A tryptophan on one helix of a GntR family transcriptional regulator from Planococcaceae marked the site for this nanobody. Around it lay charged side chains, a loop, and a neighbouring helix bearing leucine and phenylalanine.

Target sequence, possibly one domain of the protein: MDGEKPIYLQIAEWLEKEIIDGTLKADDKVYSQYQLAELFTINPATAGKGLTILLDAELIYKKRGLGTFVSPDAREKLLEKRRGLTLRRIIRELLDEAHLLGIEEQQLFQLIQSEGKGGA

Starting nanobody: EVQLQASGGGLVQAGGSLRLSCAASGSNFRIISSAWYRQSPGKERELVAKSNKGRIFYADSVKGRFTISNDAAKNTVDLQMNSLKPEDTAVYYCNAYALIYSDDGDYLSYVWGQGTQVTVSS

In silico complex, binder last:
Amino acid sequence: MDGEKPIYLQIAEWLEKEIIDGTLKADDKVYSQYQLAELFTINPATAGKGLTILLDAELIYKKRGLGTFVSPDAREKLLEKRRGLTLRRIIRELLDEAHLLGIEEQQLFQLIQSEGKGGA
Amino acid sequence: EVQLQASGGGLVQAGGSLRLSCAASGSNFRIISSAWYRQSPGKERELVAKSNKGRIFYADSVKGRFTISNDAAKNTVDLQMNSLKPEDTAVYYCNAYALIYSDDGDYLSYVWGQGTQVTVSS
């Protein structure tokens, strides 16, 4: 990960990944800002900014007096967003870098296959 | 910098048990979340168990048979695997999400350990 992002953005991205990988399931209770503050050793206001990002995206929701919970459609929203926008952006960046370095399309395809086999 | 070392793999008969350990070493880091993944031949790597201070997750395929735990004295995250099946045969990897302290600013990163082979014979 790029270490130049504010830590509350990194925490928000971490929570999104927890939802995507199934660690946090629909209607599960999410960490409070105080639990996140303790876990990451940061002040609660900073942890709260991370939660607000997910609240604003409707990936989590509040139940009055009971806390904050994962929205029923959160995982599907995140997968759709990442497949449509995030993946395309990364692919575009990859193609731009290959062009800059003079890497031909066929060579790039072979590199992708090689990385997939070594990583899988 | 932080390094993870997985150990405890081996050959065991079906129904047997193994205990895997993941040791973290290095300086200037704090572990936020620890996990065990596995990869069987021809399949993608899958999450097996995860421990985030106070929250524990298990994949459905291992619930009731595997237990993840922290050993503070050894600074390890262990995976106790009981009632092993041939389907559990895989390379097991430990993983951590860590807060790294740096002069240029603290940051969060995933760190992977080397795999350890678990083979369950029928």
């Amino acid at each position: 990960m790029d270490g130049e992002k504010p830590i509350y953005l990194q925490i928000a991205e971490w929570l999104e990944k927890e939802i995507i990988d199934g660690t946090l399931k629909a209607d599960d209770k999410v960490y409070s800002q105080y639990q996140l503050a303790e876990l990451f050793t940061i002040n609660p206001a900073t942890a709260g900014k991370g939660l607000t990002i997910l609240l604003d995206a409707e990936l989590i929701y509040k139940k009055r007096g009971l806390g904050t919970f994962v929205s029923p459609d959160a995982r599907e929203k995140l997968l759709e967003k990442r497949r449509g926008l995030t993946l395309r952006r990364i692919i575009r960046e990859l193609l731009d870098e290959a062009h800059l370095l003079g890497i031909e399309e066929q060579q790039l395809f072979q590199l992708i296959q090689s990385e997939g086999k070594g990583g899988a | 910098e932080v390094q993870l070392q997985a150990s405890g793999g081996g050959l065991v008969q079906a129904g047997g048990s193994l205990r895997l350990s993941c040791a973290a070493s290095g300086s200037n880091f704090r572990i936020i979340s620890s996990a065990w993944y596995r990869q069987s031949p021809g399949k993608e790597r899958e999450l097996v168990a995860k421990s985030n201070k106070g929250r524990i997750f298990y994949a459905d395929s291992v619930k009731g048979r595997f237990t993840i735990s922290n050993d503070a004295a050894k600074n390890t995250v262990d995976l106790q695997m009981n009632s092993l099946k041939p389907e559990d045969t895989a390379v097991y990897y430990c993983n951590a999400y860590a807060l790294i302290y740096s002069d240029d600013g603290d940051y969060l990163s995933y760190v992977w350990g080397q795999g350890t082979q678990v083979t369950v014979s029928s």

All structures were computed, and every outcome reflects a model's assessment of the interface rather than a measurement. Numbering is sequential along each chain, without an antibody scheme.

In the starting model, the nanobody's CDR3 lay against the target helix carrying Q10, W14 and K17. CDR2 reached from target E18 and D21 along the loop to Y31, while CDR1 met target E38 through T41. Each variant was made from the best design so far, the current lead, and compared with it.

## L108I in CDR3

Relative to the starting design, L108I made the nanobody a far poorer predicted binder. The leucine had packed against target I7, Q10 and F40, with its backbone hydrogen-bonded to Q10. The variant could not be docked reliably. Isoleucine is similarly hydrophobic but branches nearer the backbone, so shape probably mattered here.

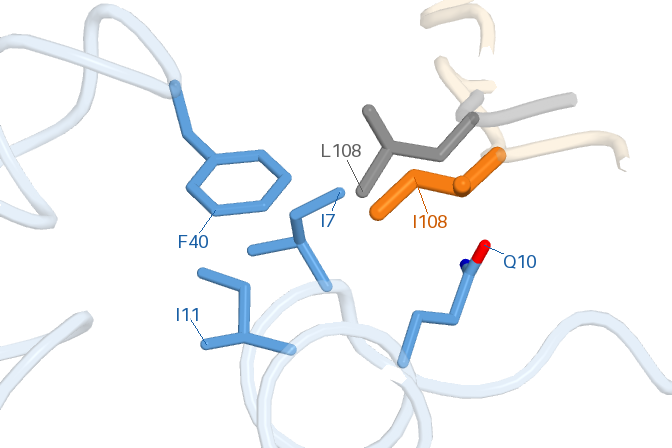
L108I beside target I7, Q10, I11 and F40, with the old side chain gray, the new one orange and target residues blue. Each close-up shows one of several predicted models, with close polar atoms joined by dashes; the description keeps to bonds found in a majority of the models.

## S33R in CDR1

The predicted consequence of S33R for complex formation was a large loss. The serine had only grazed target W14, and the arginine variant found no dependable placement. A long, charged side chain may not have fitted so close to the tryptophan.

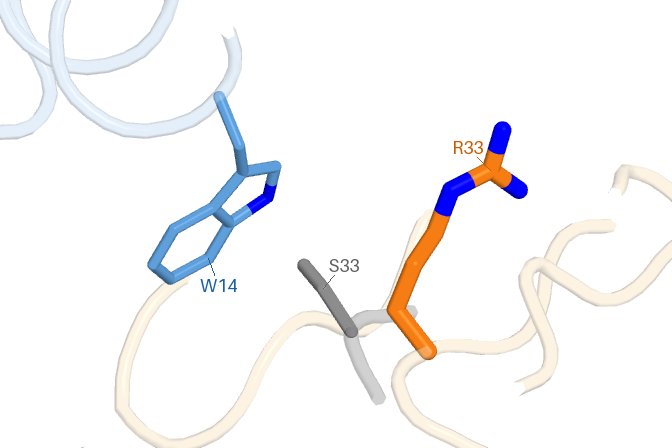
S33R beside target W14.

## R55P in CDR2

The R55P variant was predicted to bind far more weakly than the current lead. The arginine had rested on target L24 and Y31 and hydrogen-bonded to the backbone of K29. The new binding mode was uncertain, but proline lacks that reach and hydrogen-bond donor, and may also have distorted CDR2.

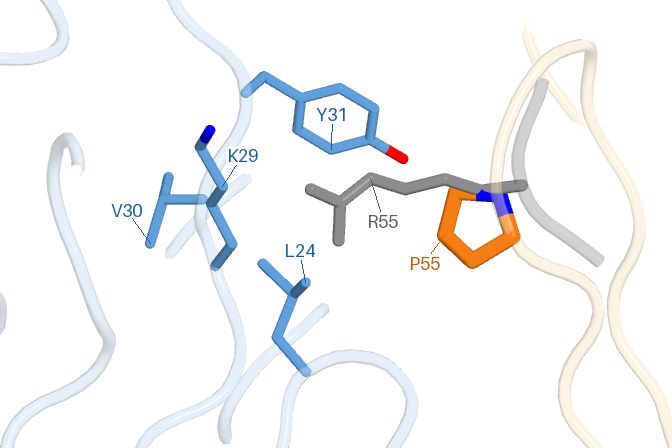
R55P with target L24, K29, V30 and Y31.

## N28D in CDR1

Carrying N28D, the nanobody was expected to attach about as firmly as before. Neither residue made persistent contact with the target, which probably explained why the added charge mattered little. The edit was not kept.

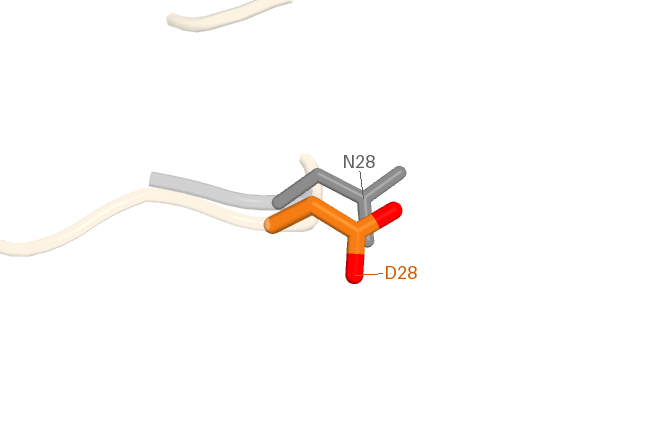
N28D, with no target residue near enough to be drawn.

## Y97Q in CDR3

With Y97Q, predicted recognition of the target deteriorated sharply. The tyrosine had packed against target W14 and F40, and the model could not settle on a complex without it. Glutamine presumably could not replace a broad ring against these aromatic residues.

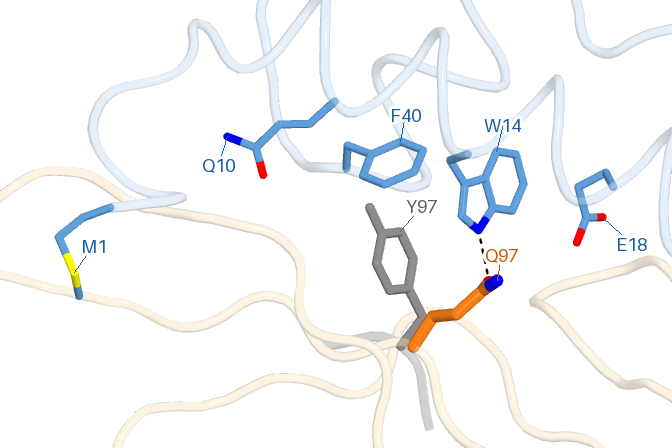
Y97Q among target residues including Q10, W14 and F40.

## L108Q in CDR3

In predicted binding, L108Q left the nanobody far inferior to the current lead, with no reliable docking. Glutamine put a polar amide where leucine had met target I7, Q10 and F40. Together with the isoleucine result, this suggested that the position needed both leucine's shape and its nonpolar surface.

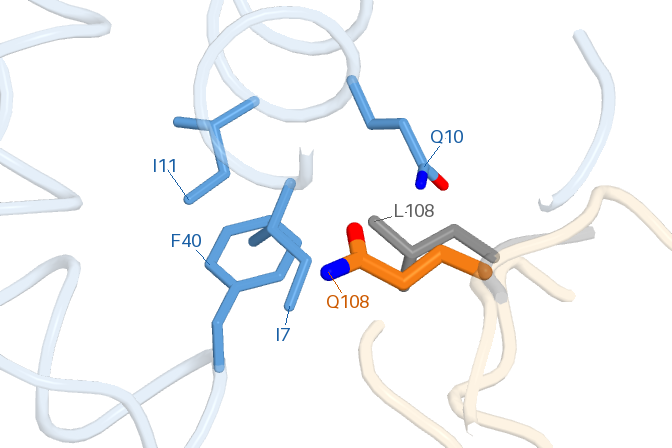
L108Q beside target I7, Q10, I11 and F40.

## Y97H in CDR3

Y97H made the nanobody a poorer predicted binder than the current lead, though the drop was smaller than with glutamine. Its placement was again uncertain. Histidine kept an aromatic ring, but one probably too small and polar to reproduce tyrosine's packing on target W14 and F40.

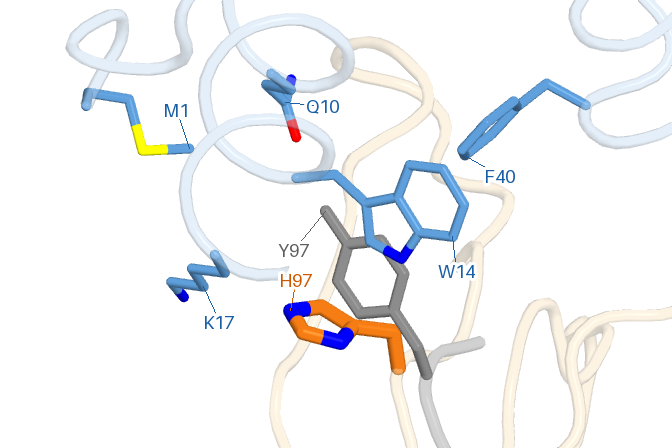
Y97H among target residues including W14, K17 and F40.

## Y110R in CDR3

For Y110R, the computed effect on complex formation was a loss. The tyrosine had lain against target K17, and the arginine variant gave no trustworthy arrangement. Repulsion between two positive side chains was a plausible cause.

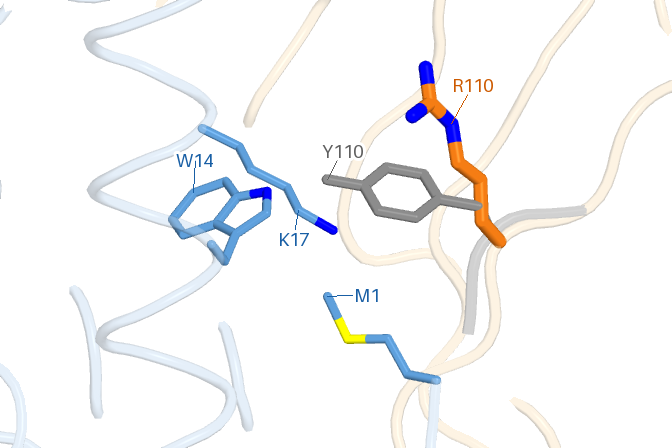
Y110R near target M1, W14 and K17, with the variant laid onto the earlier design's pose.

## R30S in CDR1

The R30S variant was predicted to bind more strongly, and it became the current lead. The arginine had hydrogen-bonded to target T41 and the backbone of E38 and L39, whereas serine made no lasting contact. The contacts did not explain the gain, though evidently those bonds were dispensable in the model.

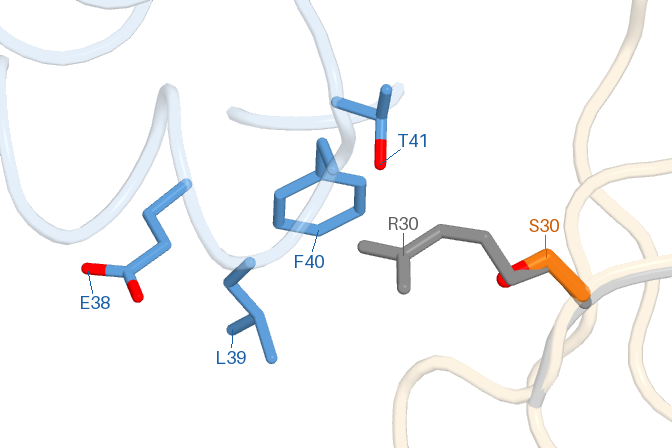
R30S near target E38, L39, F40 and T41.

## F57V in CDR2

Carrying F57V, the nanobody was expected to attach far less firmly, and its position on the target became uncertain. The phenylalanine had covered target G22 and T23. Glycine leaves its backbone exposed to a flat ring, and valine was probably too short to cover that surface.

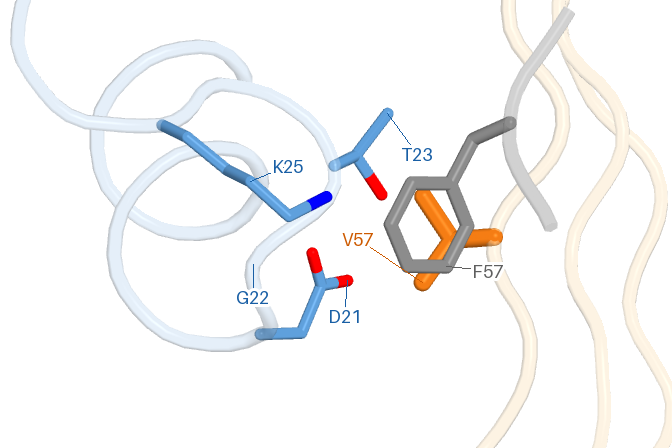
F57V beside target D21, G22, T23 and K25.

## Y110E in CDR3

With Y110E, predicted recognition improved, and the edit joined R30S in the current lead. Packing against target K17 gave way to a salt bridge. Nanobody Y97 also gained a hydrogen bond to K17 while losing its packing on F40. The opposite outcomes for glutamate and arginine suggested that charge complementarity mattered here.

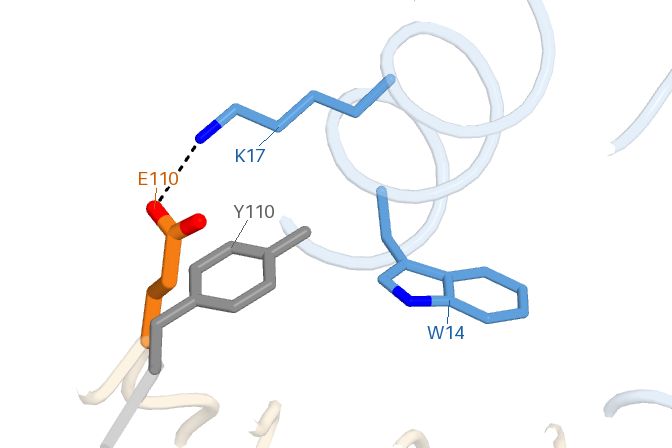
Y110E beside target W14 and K17.

## Y101L in CDR3

In predicted binding, Y101L was on par with the current lead and was not carried forward. Neither side chain engaged the target consistently, so this part of CDR3 appeared to contribute little directly.

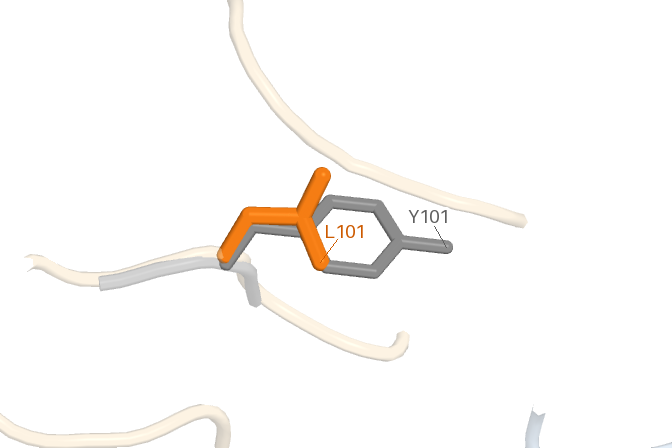
Y101L, with no target residue within drawing range.

## F57V alongside R30S and Y110E

Relative to the updated lead, F57V again made a poorer predicted binder, though less severely. Valine only brushed target T23 and K25, in place of the ring's packing on G22 and T23. Nanobody K53 also lost a hydrogen bond to the target's L39 backbone, and nanobody R55 lost its packing on Y31, suggesting that the ring helped seat the rest of CDR2.

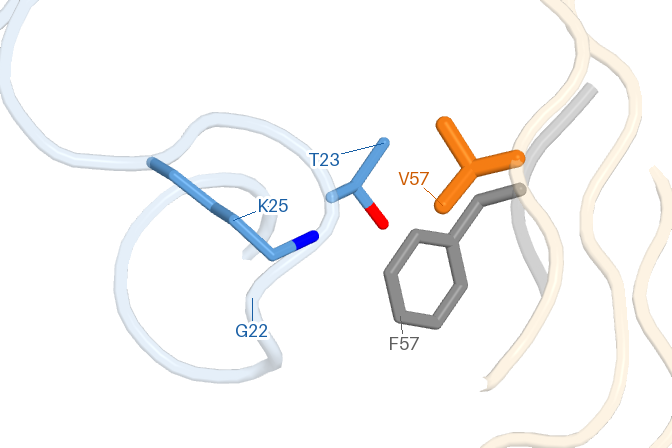
F57V beside target G22, T23 and K25.

## L108P in CDR3

The predicted consequence of L108P was a large loss of binding. In the current lead, leucine packed on target Q10, W14 and F40. Proline still reached Q10 and F40 but lost W14 and the backbone hydrogen bond to Q10, while nanobody Y97 lost its bond to K17. Proline's short ring and missing amide hydrogen probably both hurt.

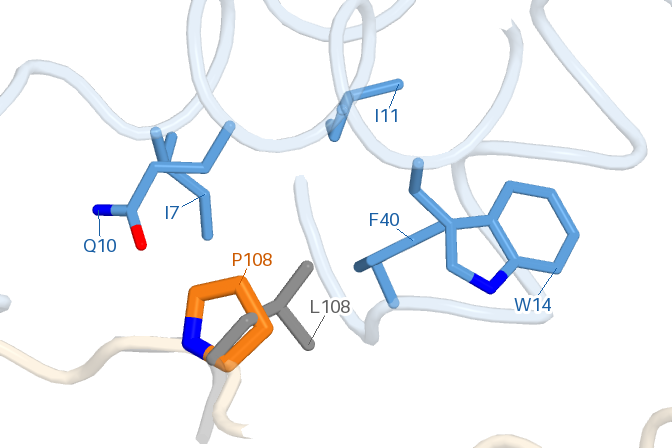
L108P among target I7, Q10, I11, W14 and F40.

## F57L in CDR2

The F57L variant was predicted to bind more weakly than the current lead. Leucine kept target G22 but lost T23. Nanobody I32, K50 and R55 gained packing on target W14, D21 and T23, respectively. However, nanobody L47 left D21, and hydrogen bonds from K50 to T23 and from K53 to the L39 backbone disappeared. As with valine, an aliphatic side chain seemed a poor substitute for the ring.

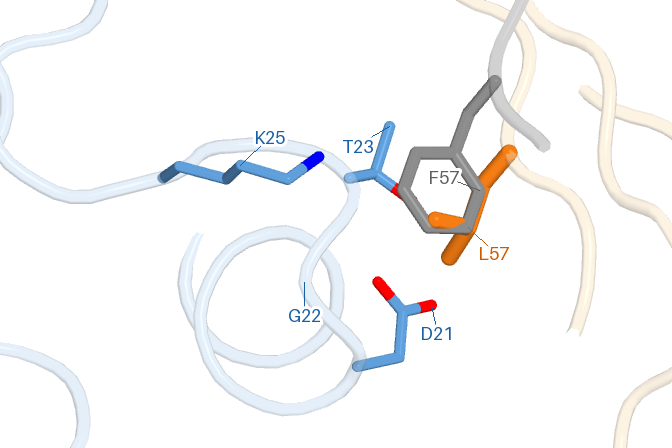
F57L beside target D21, G22, T23 and K25.

## G54F in CDR2

Carrying G54F, the nanobody was expected to attach far more firmly, and this variant became the current lead. Glycine had made no regular contact, whereas phenylalanine packed against target Y31, Q35 and E38, probably filling unused surface.

Its neighbours changed partners too. Nanobody N52 gave up packing on target W14 and a hydrogen bond to E18, and settled against L39. Nanobody K53 traded its bond to the L39 backbone for packing and a salt bridge with E38. These shifts may have contributed to the gain.

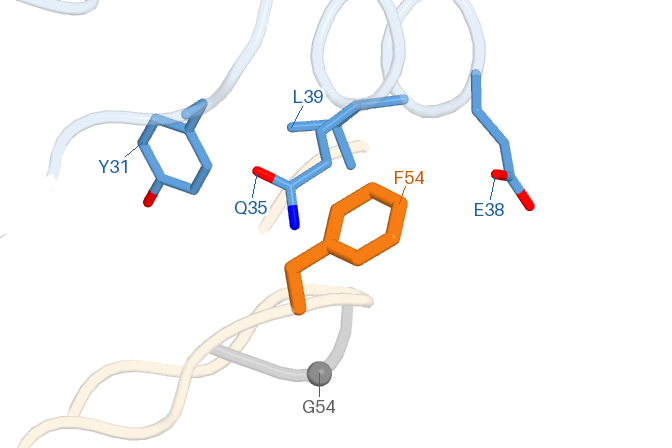
G54F with target Y31, Q35, E38 and L39, with the old binder laid onto the new pose.

## K50P in CDR2

With K50P, predicted recognition deteriorated, and the lysine was retained. Proline preserved packing on target T23 but lost the hydrogen bond to it and the salt bridges with E18 and D21. Nanobody I32 and S33 gained contacts with W14, and R55 switched its backbone partner from target K29 to T23, while N52 left L39 and F57 left G22. Losing a positive charge beside the acidic pair was a likely cause, although proline may also have strained the backbone.

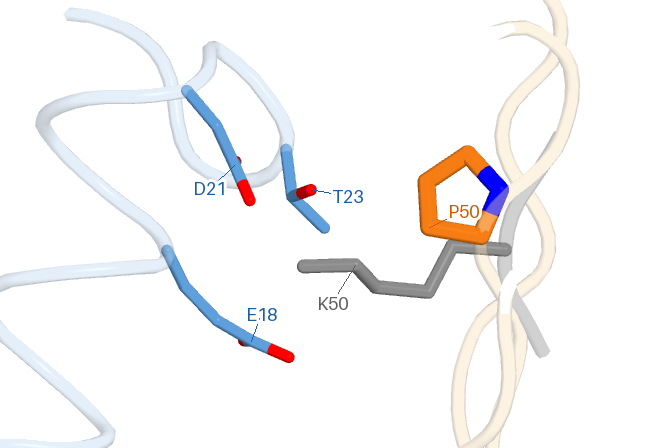
K50P beside target E18, D21 and T23.

## The final design

The best design combined R30S, Y110E and G54F. It had a confidently modelled interface and far better predicted binding than the start.

Final nanobody: EVQLQASGGGLVQAGGSLRLSCAASGSNFSIISSAWYRQSPGKERELVAKSNKFRIFYADSVKGRFTISNDAAKNTVDLQMNSLKPEDTAVYYCNAYALIYSDDGDYLSEVWGQGTQVTVSS

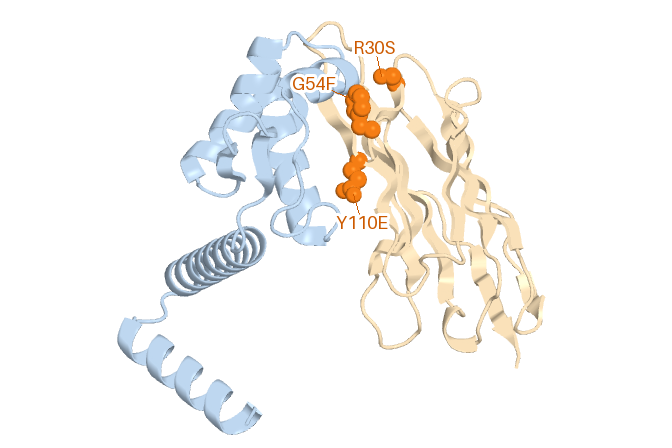
The final complex, with the target pale blue, the binder pale orange and side chains that differ from the start as orange spheres.

## What the predictions favored

On the CDR3 side, the predictions favored nanobody Y97 against target W14, and L108 against Q10, W14 and F40 with a backbone bond to Q10. Glutamate suited nanobody position 110 near target K17, although its salt bridge was not among the final model's contacts, where Y97 still bonded to K17.

In CDR2, they favored aromatic rings at position 54, against target Y31, Q35 and E38, and at position 57, over G22 and T23. Positive side chains met the target's acidic residues: K50 paired with E18 and D21, K53 with E38, and R55 with D28 while also resting on L24 and Y31. Nanobody I32 on target L39 and F40, like K53, was never varied itself.

The predictions disfavored proline at nanobody positions 50, 55 and 108, smaller side chains at 57 and 97, isoleucine or glutamine at 108, and arginine at 33 or 110. Serine was preferred to arginine at 30, while the edits at 28 and 101 made little difference.